Designing a minibinder for an Xcc1710-like domain

How does a small protein grip a surface where greasy patches lie among charges of both signs, beside a strand offering backbone hydrogen bonds? Covering carbon is favorable, but polar groups stripped of water need new partners. That is the problem posed by our target, an Xcc1710-like domain-containing protein from Alphaproteobacteria.

The target sequence: MTQRRPRVWKSSRPRKRPDPLEFKEVTSQQETAISSYGDGGFRIGEQRSKGSILITPKGYYPWDAVEMASATLDNLKLIMDQSADIDILLVGTGDNMRPLNKPLRTSLEAAGIAVDIMATGAAARTYNILLAEGRKVAAALIAID

The starting binder, 63 residues long: RRPLDLRDPEERRIRREFMRRQDREAEEYERRQARREGLPPGVRVIRDSRVSAREFREFLERQ

A model of the two together, with the target as the first chain:
């Protein structure tokens, strides 16, 4: 089965210039399935997002972490703020598996969020599977080329 | 069957192992699909998650 959405990617024009700190609200979490990754970003549905990304039950947001060492509670605040709606956070660590620092993992788990850590590709695929099963899943994904 | 318990450490471990075993093959498929679509270098197009979910459940049954 190769029926896919029309070739919107090829016909894309220069992206709109979003306001700083823009996020994409969704009416259904299924709208946050990841269509593609790589080339410095992600595609969510028909929308391209440059750089690392946070995905929560409410939508998706830019993440200013360029590598795992850049992950902090401060830049994961949106995950922490939605912890009541998140059972598991999938952390995509880039091209290769990288650890999440222990204090950060401990803080997330203390908020009731299970944390699974994988390379970004695996994290994106796992996120899509859990999302398709209707599970309460979030993602924090480091962009890769 | 009852829904998977996302917080169960053993199920999380099994899920991670399944994803790790499939990672190379999945990325090869994704790059191939991106090339077929004429997308920029580096793009990987993720496979329909329903297929992957079925494969994961089959893997669990073999554990």
């Amino acid at each position: 089965m190769t029926q896919r959405r029309p070739r919107v990617w090829k016909s894309s024009r220069p992206r709109k210039r979003p306001d700083p700190l823009e996020f994409k609200e969704v009416t259904s979490q299924q709208e946050t399935a990841i269509s593609s990754y790589g080339d410095g970003g992600f595609r969510i549905g028909e929308q391209r997002s440059k750089g690392s990304i946070l995905i929560t039950p409410k939508g998706y947001y830019p993440w200013d972490a360029v590598e795992m060492a850049s992950a902090t509670l401060d830049n994961l605040k949106l995950i922490m703020d939605q912890s009541a709606d998140i059972d598991i956070l999938l952390v995509g660590t880039g091209d290769n598996m990288r650890p999440l620092n222990k204090p950060l993992r401990t803080s997330l788990e203390a908020a009731g969020i299970a944390v699974d850590i994988m390379a970004t590709g695996a994290a994106a695929r796992t996120y899509n599977i859990l999302l398709a099963e209707g599970r309460k899943v979030a993602a924090a994904l480091i962009a890769i080329d | 069957r009852r829904p998977l318990d996302l917080r169960d450490p053993e199920e999380r471990r099994i899920r991670r192992e399944f994803m790790r075993r499939q990672d190379r093959e999945a990325e090869e498929y994704e790059r191939r699909q991106a090339r077929r679509e004429g997308l920029p270098p580096g793009v990987r197009v993720i496979r329909d998650s329903r297929v992957s979910a079925r494969e994961f459940r089959e893997f669990l049954e073999r554990q």

All structures and binding effects here come from computation, not experiment.

The binder's opening loop lies against target I88, L130 and R135. Its first helix forms salt bridges with target D116 and R125, its R44 and I46 pair backbones with target Y37 and S35, and its second helix meets target N128, I129 and E133. Each round mutates the best design so far and is compared with it. Mutations always name binder residues.

How would you characterise the impact of L6M, E30D, E37K and S49T on the bound state? It is predicted to be greatly destabilised. Methionine loses leucine's contact with target I88, and the shorter aspartate keeps its polar bonds to target Y37 and R125 but no longer rests against them. Lost packing may outweigh threonine's new contact with target A132, though we cannot separate the four mutations.

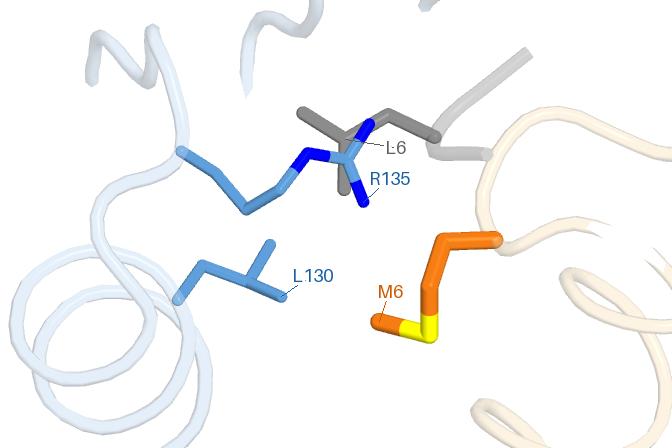
L6M near target L130 and R135, with the old binder overlaid on the new pose, the old side chain gray, the new one orange and target residues blue. Here and below, any dashes link polar atoms that lie close in one sampled model; a bond that most other predictions lack is treated as absent in the text.

Does a variant with L6F, E30L, E37P and A53I lose or gain affinity? It is predicted to lose a great deal, and no reliable bound structure emerges. Leucine cannot reproduce binder E30's salt bridge to target R125, and proline may disrupt the first helix, but these are only inferences.

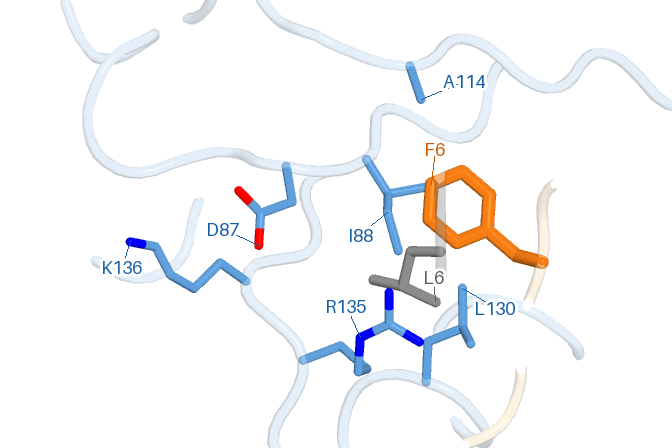
L6F with target I88, L130 and R135.

Do R12N, E37Y, P40M and R44V affect binding? They seem to: modelled binding weakens sharply, and the binder's placement becomes uncertain. Binder R12 had bonded to target V115 and D116, and binder R44 to the backbone of target D145, so removing both long hydrogen-bond donors is a plausible cause.

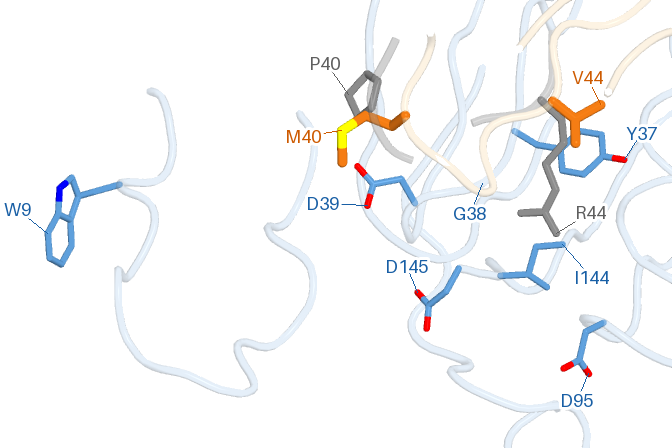
R44V and P40M with target Y37, D39 and D145.

Would A26D with R44E give us a better binder? No, a far worse one is predicted. Aspartate gains a salt bridge to target R125, but glutamate, while still paired with target Y37, loses the hydrogen bond to the backbone of target D145. It also brings negative charge toward acidic residues, which may cost more than the new bridge earns.

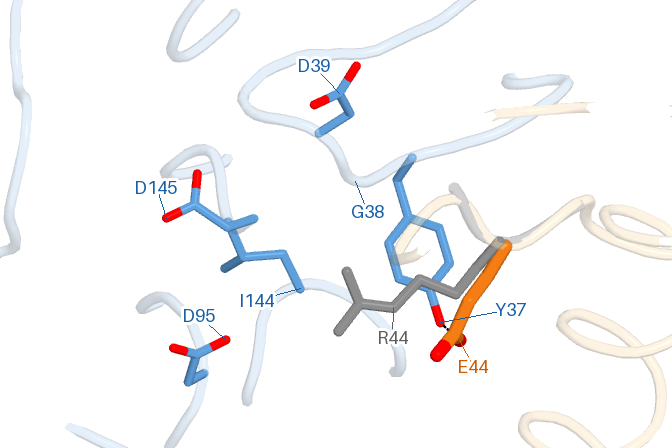
R44E with target Y37, D39 and D145.

What does V43I do to the bound state? Its computed stability is essentially unaltered. Isoleucine leans on target D39 just as valine does, and its extra carbon finds no new partner. We keep valine.

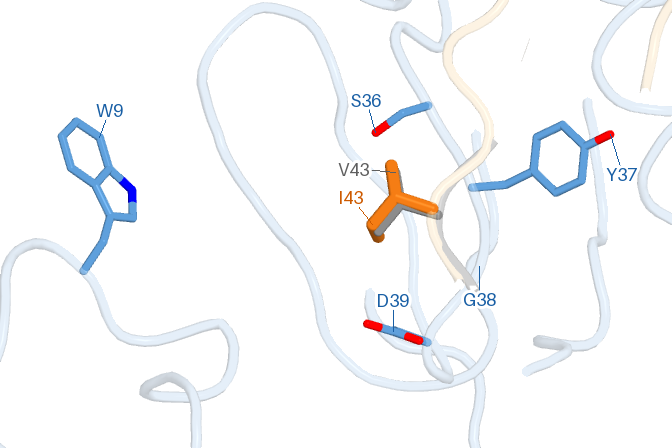
V43I with target S36, Y37 and D39.

Can you tell me whether R12D, E30Y, L39W and V43Q raise or lower affinity? Predicted affinity falls steeply, with no trustworthy structure to inspect. An acid replaces the arginine that paired with target D116, and tyrosine lacks the charge that paired with target R125. Either could contribute.

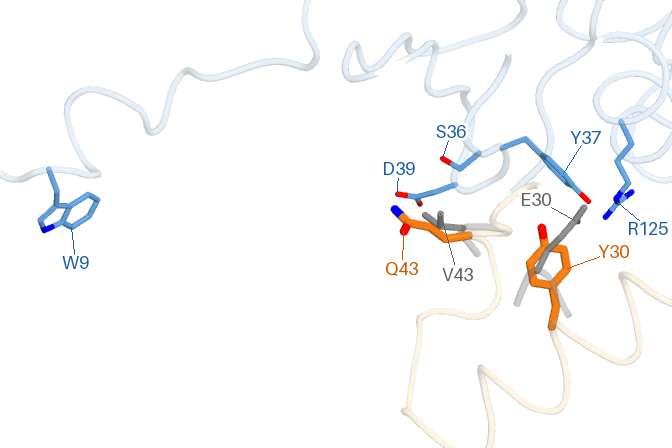
V43Q and E30Y with target Y37, D39 and R125.

Do R7V, R16K, E30D and E37N change how the binder holds on? Apparently so: predicted binding is much weaker. Valine gives up the bonds to target D87 and G112, lysine touches target D116 without a salt bridge, and aspartate again loses packing against target Y37 and R125. Binder E27 picks up bonds to those last two residues, evidently without making up the difference.

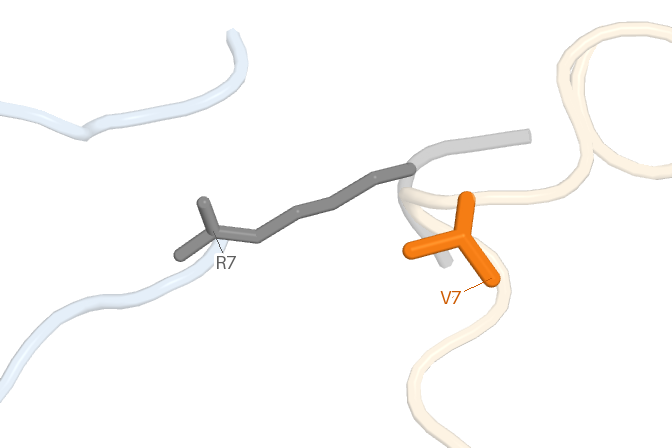
R7V, with the old binder overlaid on the new pose and no target residue near enough to draw.

Would ordering P3R with S49Q give us a better binder than we have now? Yes, the prediction is a better binder. Proline only grazed target R135, whereas arginine lies against it, despite their like charges, and hydrogen-bonds to the backbone of target E133. Glutamine keeps serine's contact with target N128 and extends to target A132. Either longer side chain may be responsible, and both enter the best design so far.

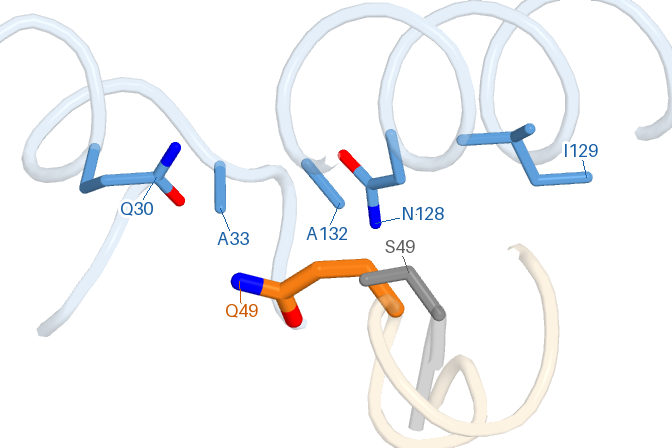
S49Q with target Q30, N128 and A132.

How does E30F bear on the bound state? It is strongly destabilised in the prediction. Glutamate offered a hydrogen bond to target Y37 and a salt bridge to target R125, while phenylalanine hardly reaches either. Contacts shift elsewhere too, but this lone mutation suggests that an aromatic ring is a poor substitute at this polar spot.

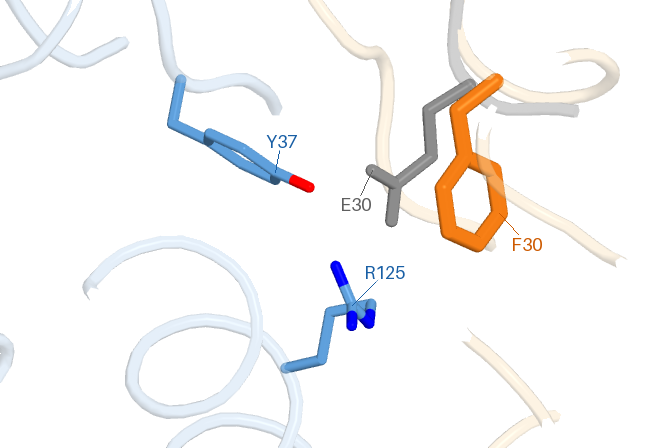
E30F with target Y37 and R125.

Does R44D alone lose or gain affinity? It is expected to lose heavily. Backbone pairing with target Y37 survives, but the hydrogen bond to the backbone of target D145 disappears. As with the earlier glutamate, we can infer that an acid is unwelcome near target D39 and D145.

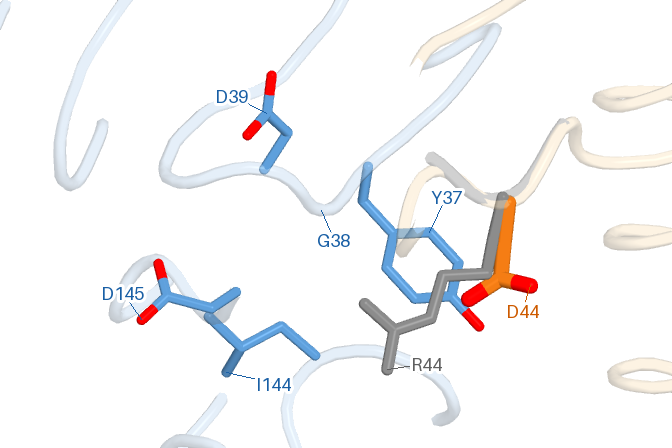
R44D with target Y37, D39 and D145.

Do R12K, M19Q, S52F and A53K make a difference to binding? They appear to: computed binding weakens greatly. Binder K12 holds neither of arginine's partners, target V115 and D116, and glutamine surrenders most of methionine's packing along the target helix. Phenylalanine still meets target I129 and binder position 53 stays peripheral, so suspicion falls on the first two mutations, without proof.

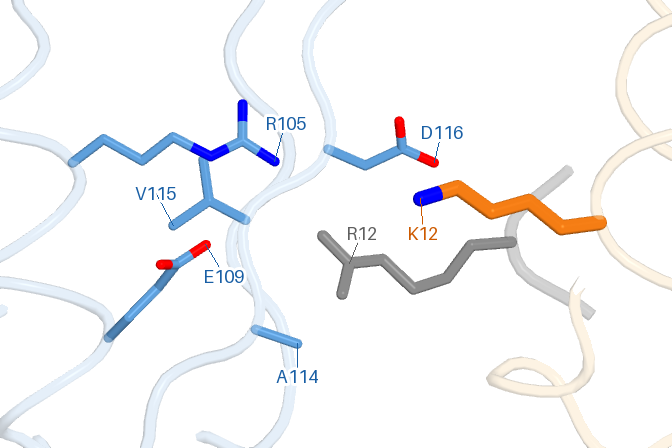
R12K with target E109, V115 and D116.

Would L4V with E30K be an improvement? No, the modelled binder is far worse. The backbone hydrogen bond from binder position 4 to target R135 is lost. Lysine still bonds to target Y37, but sets a positive charge beside target R125, probably turning attraction into repulsion.

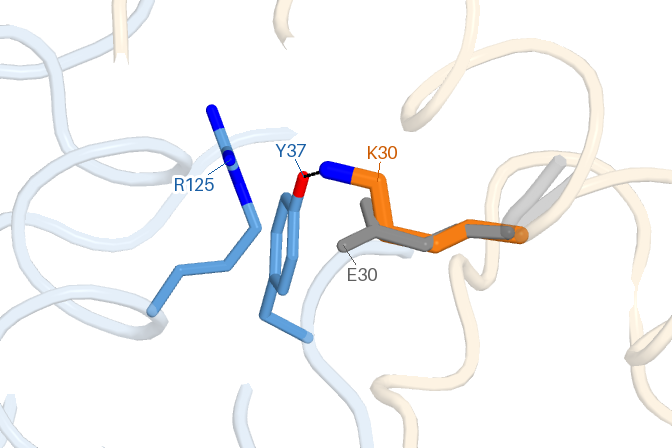
E30K with target Y37 and R125.

How would you describe the effect of S52L on the bound state? It is predicted to be stabilised. Serine touched target I129, and leucine spans both I129 and R125, while binder Q49 gains a hydrogen bond to the backbone of target N128. Arginine's carbon stem is a useful packing surface, so fuller hydrophobic cover is a likely explanation. We carry S52L forward.

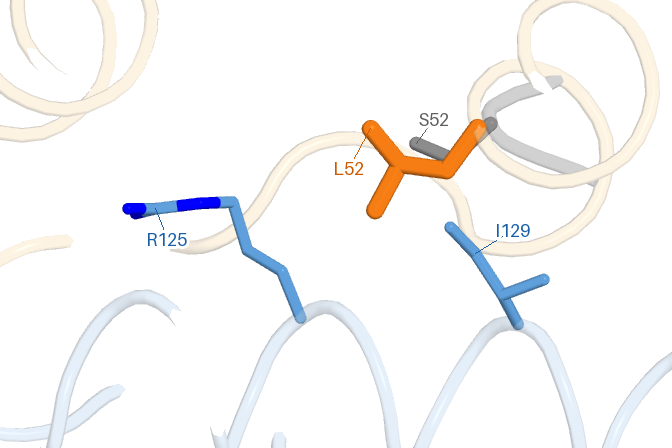
S52L with target R125 and I129.

Is affinity gained or lost with R7N, V43W, I46Y and F56K? Much of the predicted affinity is lost. Asparagine lets go of target D87 and G112, and lysine leaves target I129. Tyrosine keeps the backbone pairing with target S35 but trades isoleucine's seat among target I34, Y37 and A124 for R125 and N128. Tryptophan spreads over more of the target, yet the whole binder shifts, perhaps because the larger rings do not fit the original arrangement.

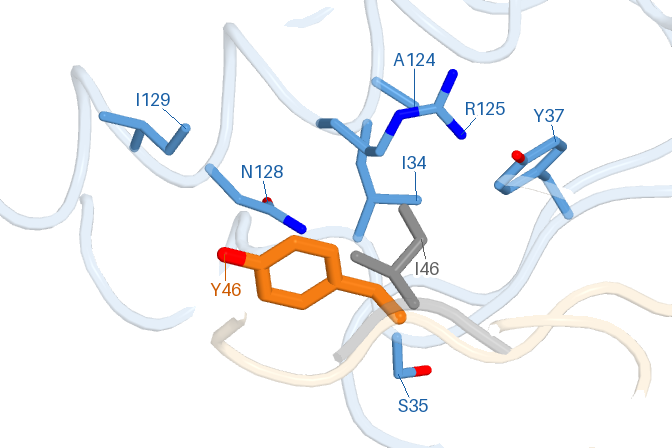
I46Y with target I34, S35, Y37, A124, R125 and N128.

Do R12S and R44K affect binding? They don't appear to: the prediction is about the same. Serine replaces salt bridges to target E109 and D116 with a hydrogen bond to D116, and removes a positive charge near target R105, so the effects may offset. Lysine preserves the bonds to target Y37 and D145. Neither mutation is kept.

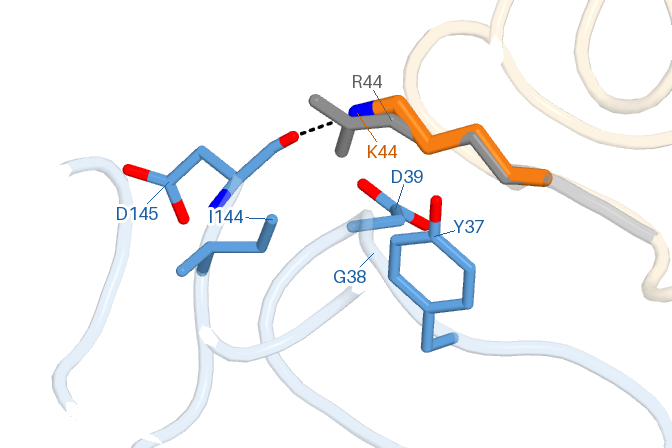
R44K with target Y37, D39 and D145.

Would R15L, M19A, Q22M and E30A give us a better binder? Yes, a better one is predicted. Leucine gives up a salt bridge to target D116 but covers target T126 as well as L130. Alanine at binder position 19 contacts target M118 instead of the target helix, and binder position 22 has no lasting contact before or after.

Binder A30 only brushes target Y37, but binder E27 takes over the hydrogen bond to it and the salt bridge to target R125. That handover also accompanied E30D in two unfavorable rounds, so it cannot alone explain the gain. All four mutations go forward and share the credit.

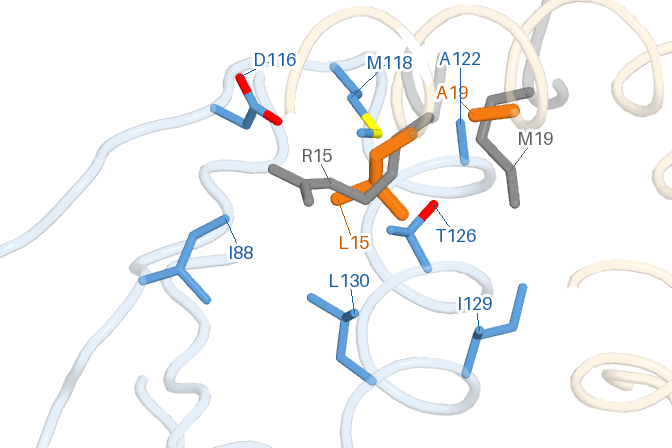
R15L and M19A with target D116, M118, T126 and L130.

What is the impact of R44H and R47P on the bound state? It is destabilised in the model. Histidine keeps arginine's contacts with target Y37, and proline, replacing a residue with no stable partner, just skims target N128. Nearby, binder G42 and V43 release target D39, and binder Q49 loses its hydrogen bond to target N128. Proline's rigid backbone might distort this stretch, though histidine could also contribute. We keep neither.

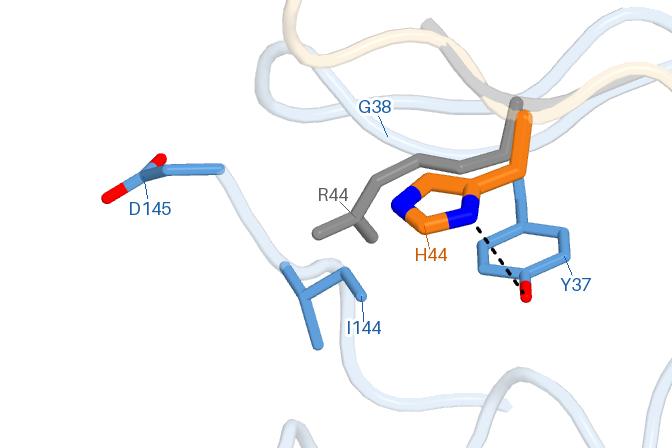
R44H with target Y37, G38, I144 and D145.

The best design overall carries P3R, R15L, M19A, Q22M, E30A, S49Q and S52L. It is predicted to bind far better than the start, with a confidently modelled interface.

Its sequence: RRRLDLRDPEERRILREFARRMDREAEEYARRQARREGLPPGVRVIRDQRVLAREFREFLERQ

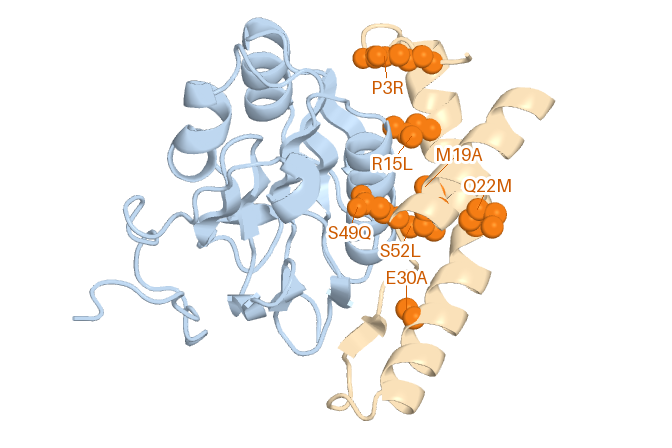
The whole final complex, with the target pale blue, the binder pale orange and side chains that differ from the start as orange spheres.

So what does this target want? The predictions favor a binder whose G42, R44 and I46 pair backbones with target D39, Y37 and S35. Binder position 44 suits a long, positive side chain, position 43 accepts valine or isoleucine, and isoleucine at 46 fits among target I34, Y37 and A124.

Along the target helix, they favor hydrophobic cover: binder L52 over target R125 and I129, supported by binder F18 and F56, and, less certainly, binder L15 over target T126 and L130. Polar partners surround this patch. A glutamate at binder position 27 or 30 serves target Y37 and R125, binder R16 pairs with target D116, and binder Q49 reaches target Q30 and N128. Binder R3, L4 and L6 hold target R135.

The clearest things to avoid are an acid at binder position 44 and phenylalanine at 30. Combined mutations also caution against lysine at 30, bulky rings at 43 and 46, and proline at 37 or 47. An added salt bridge or a broader contact does not guarantee better predicted binding, so always ask what the neighboring residues give up for it.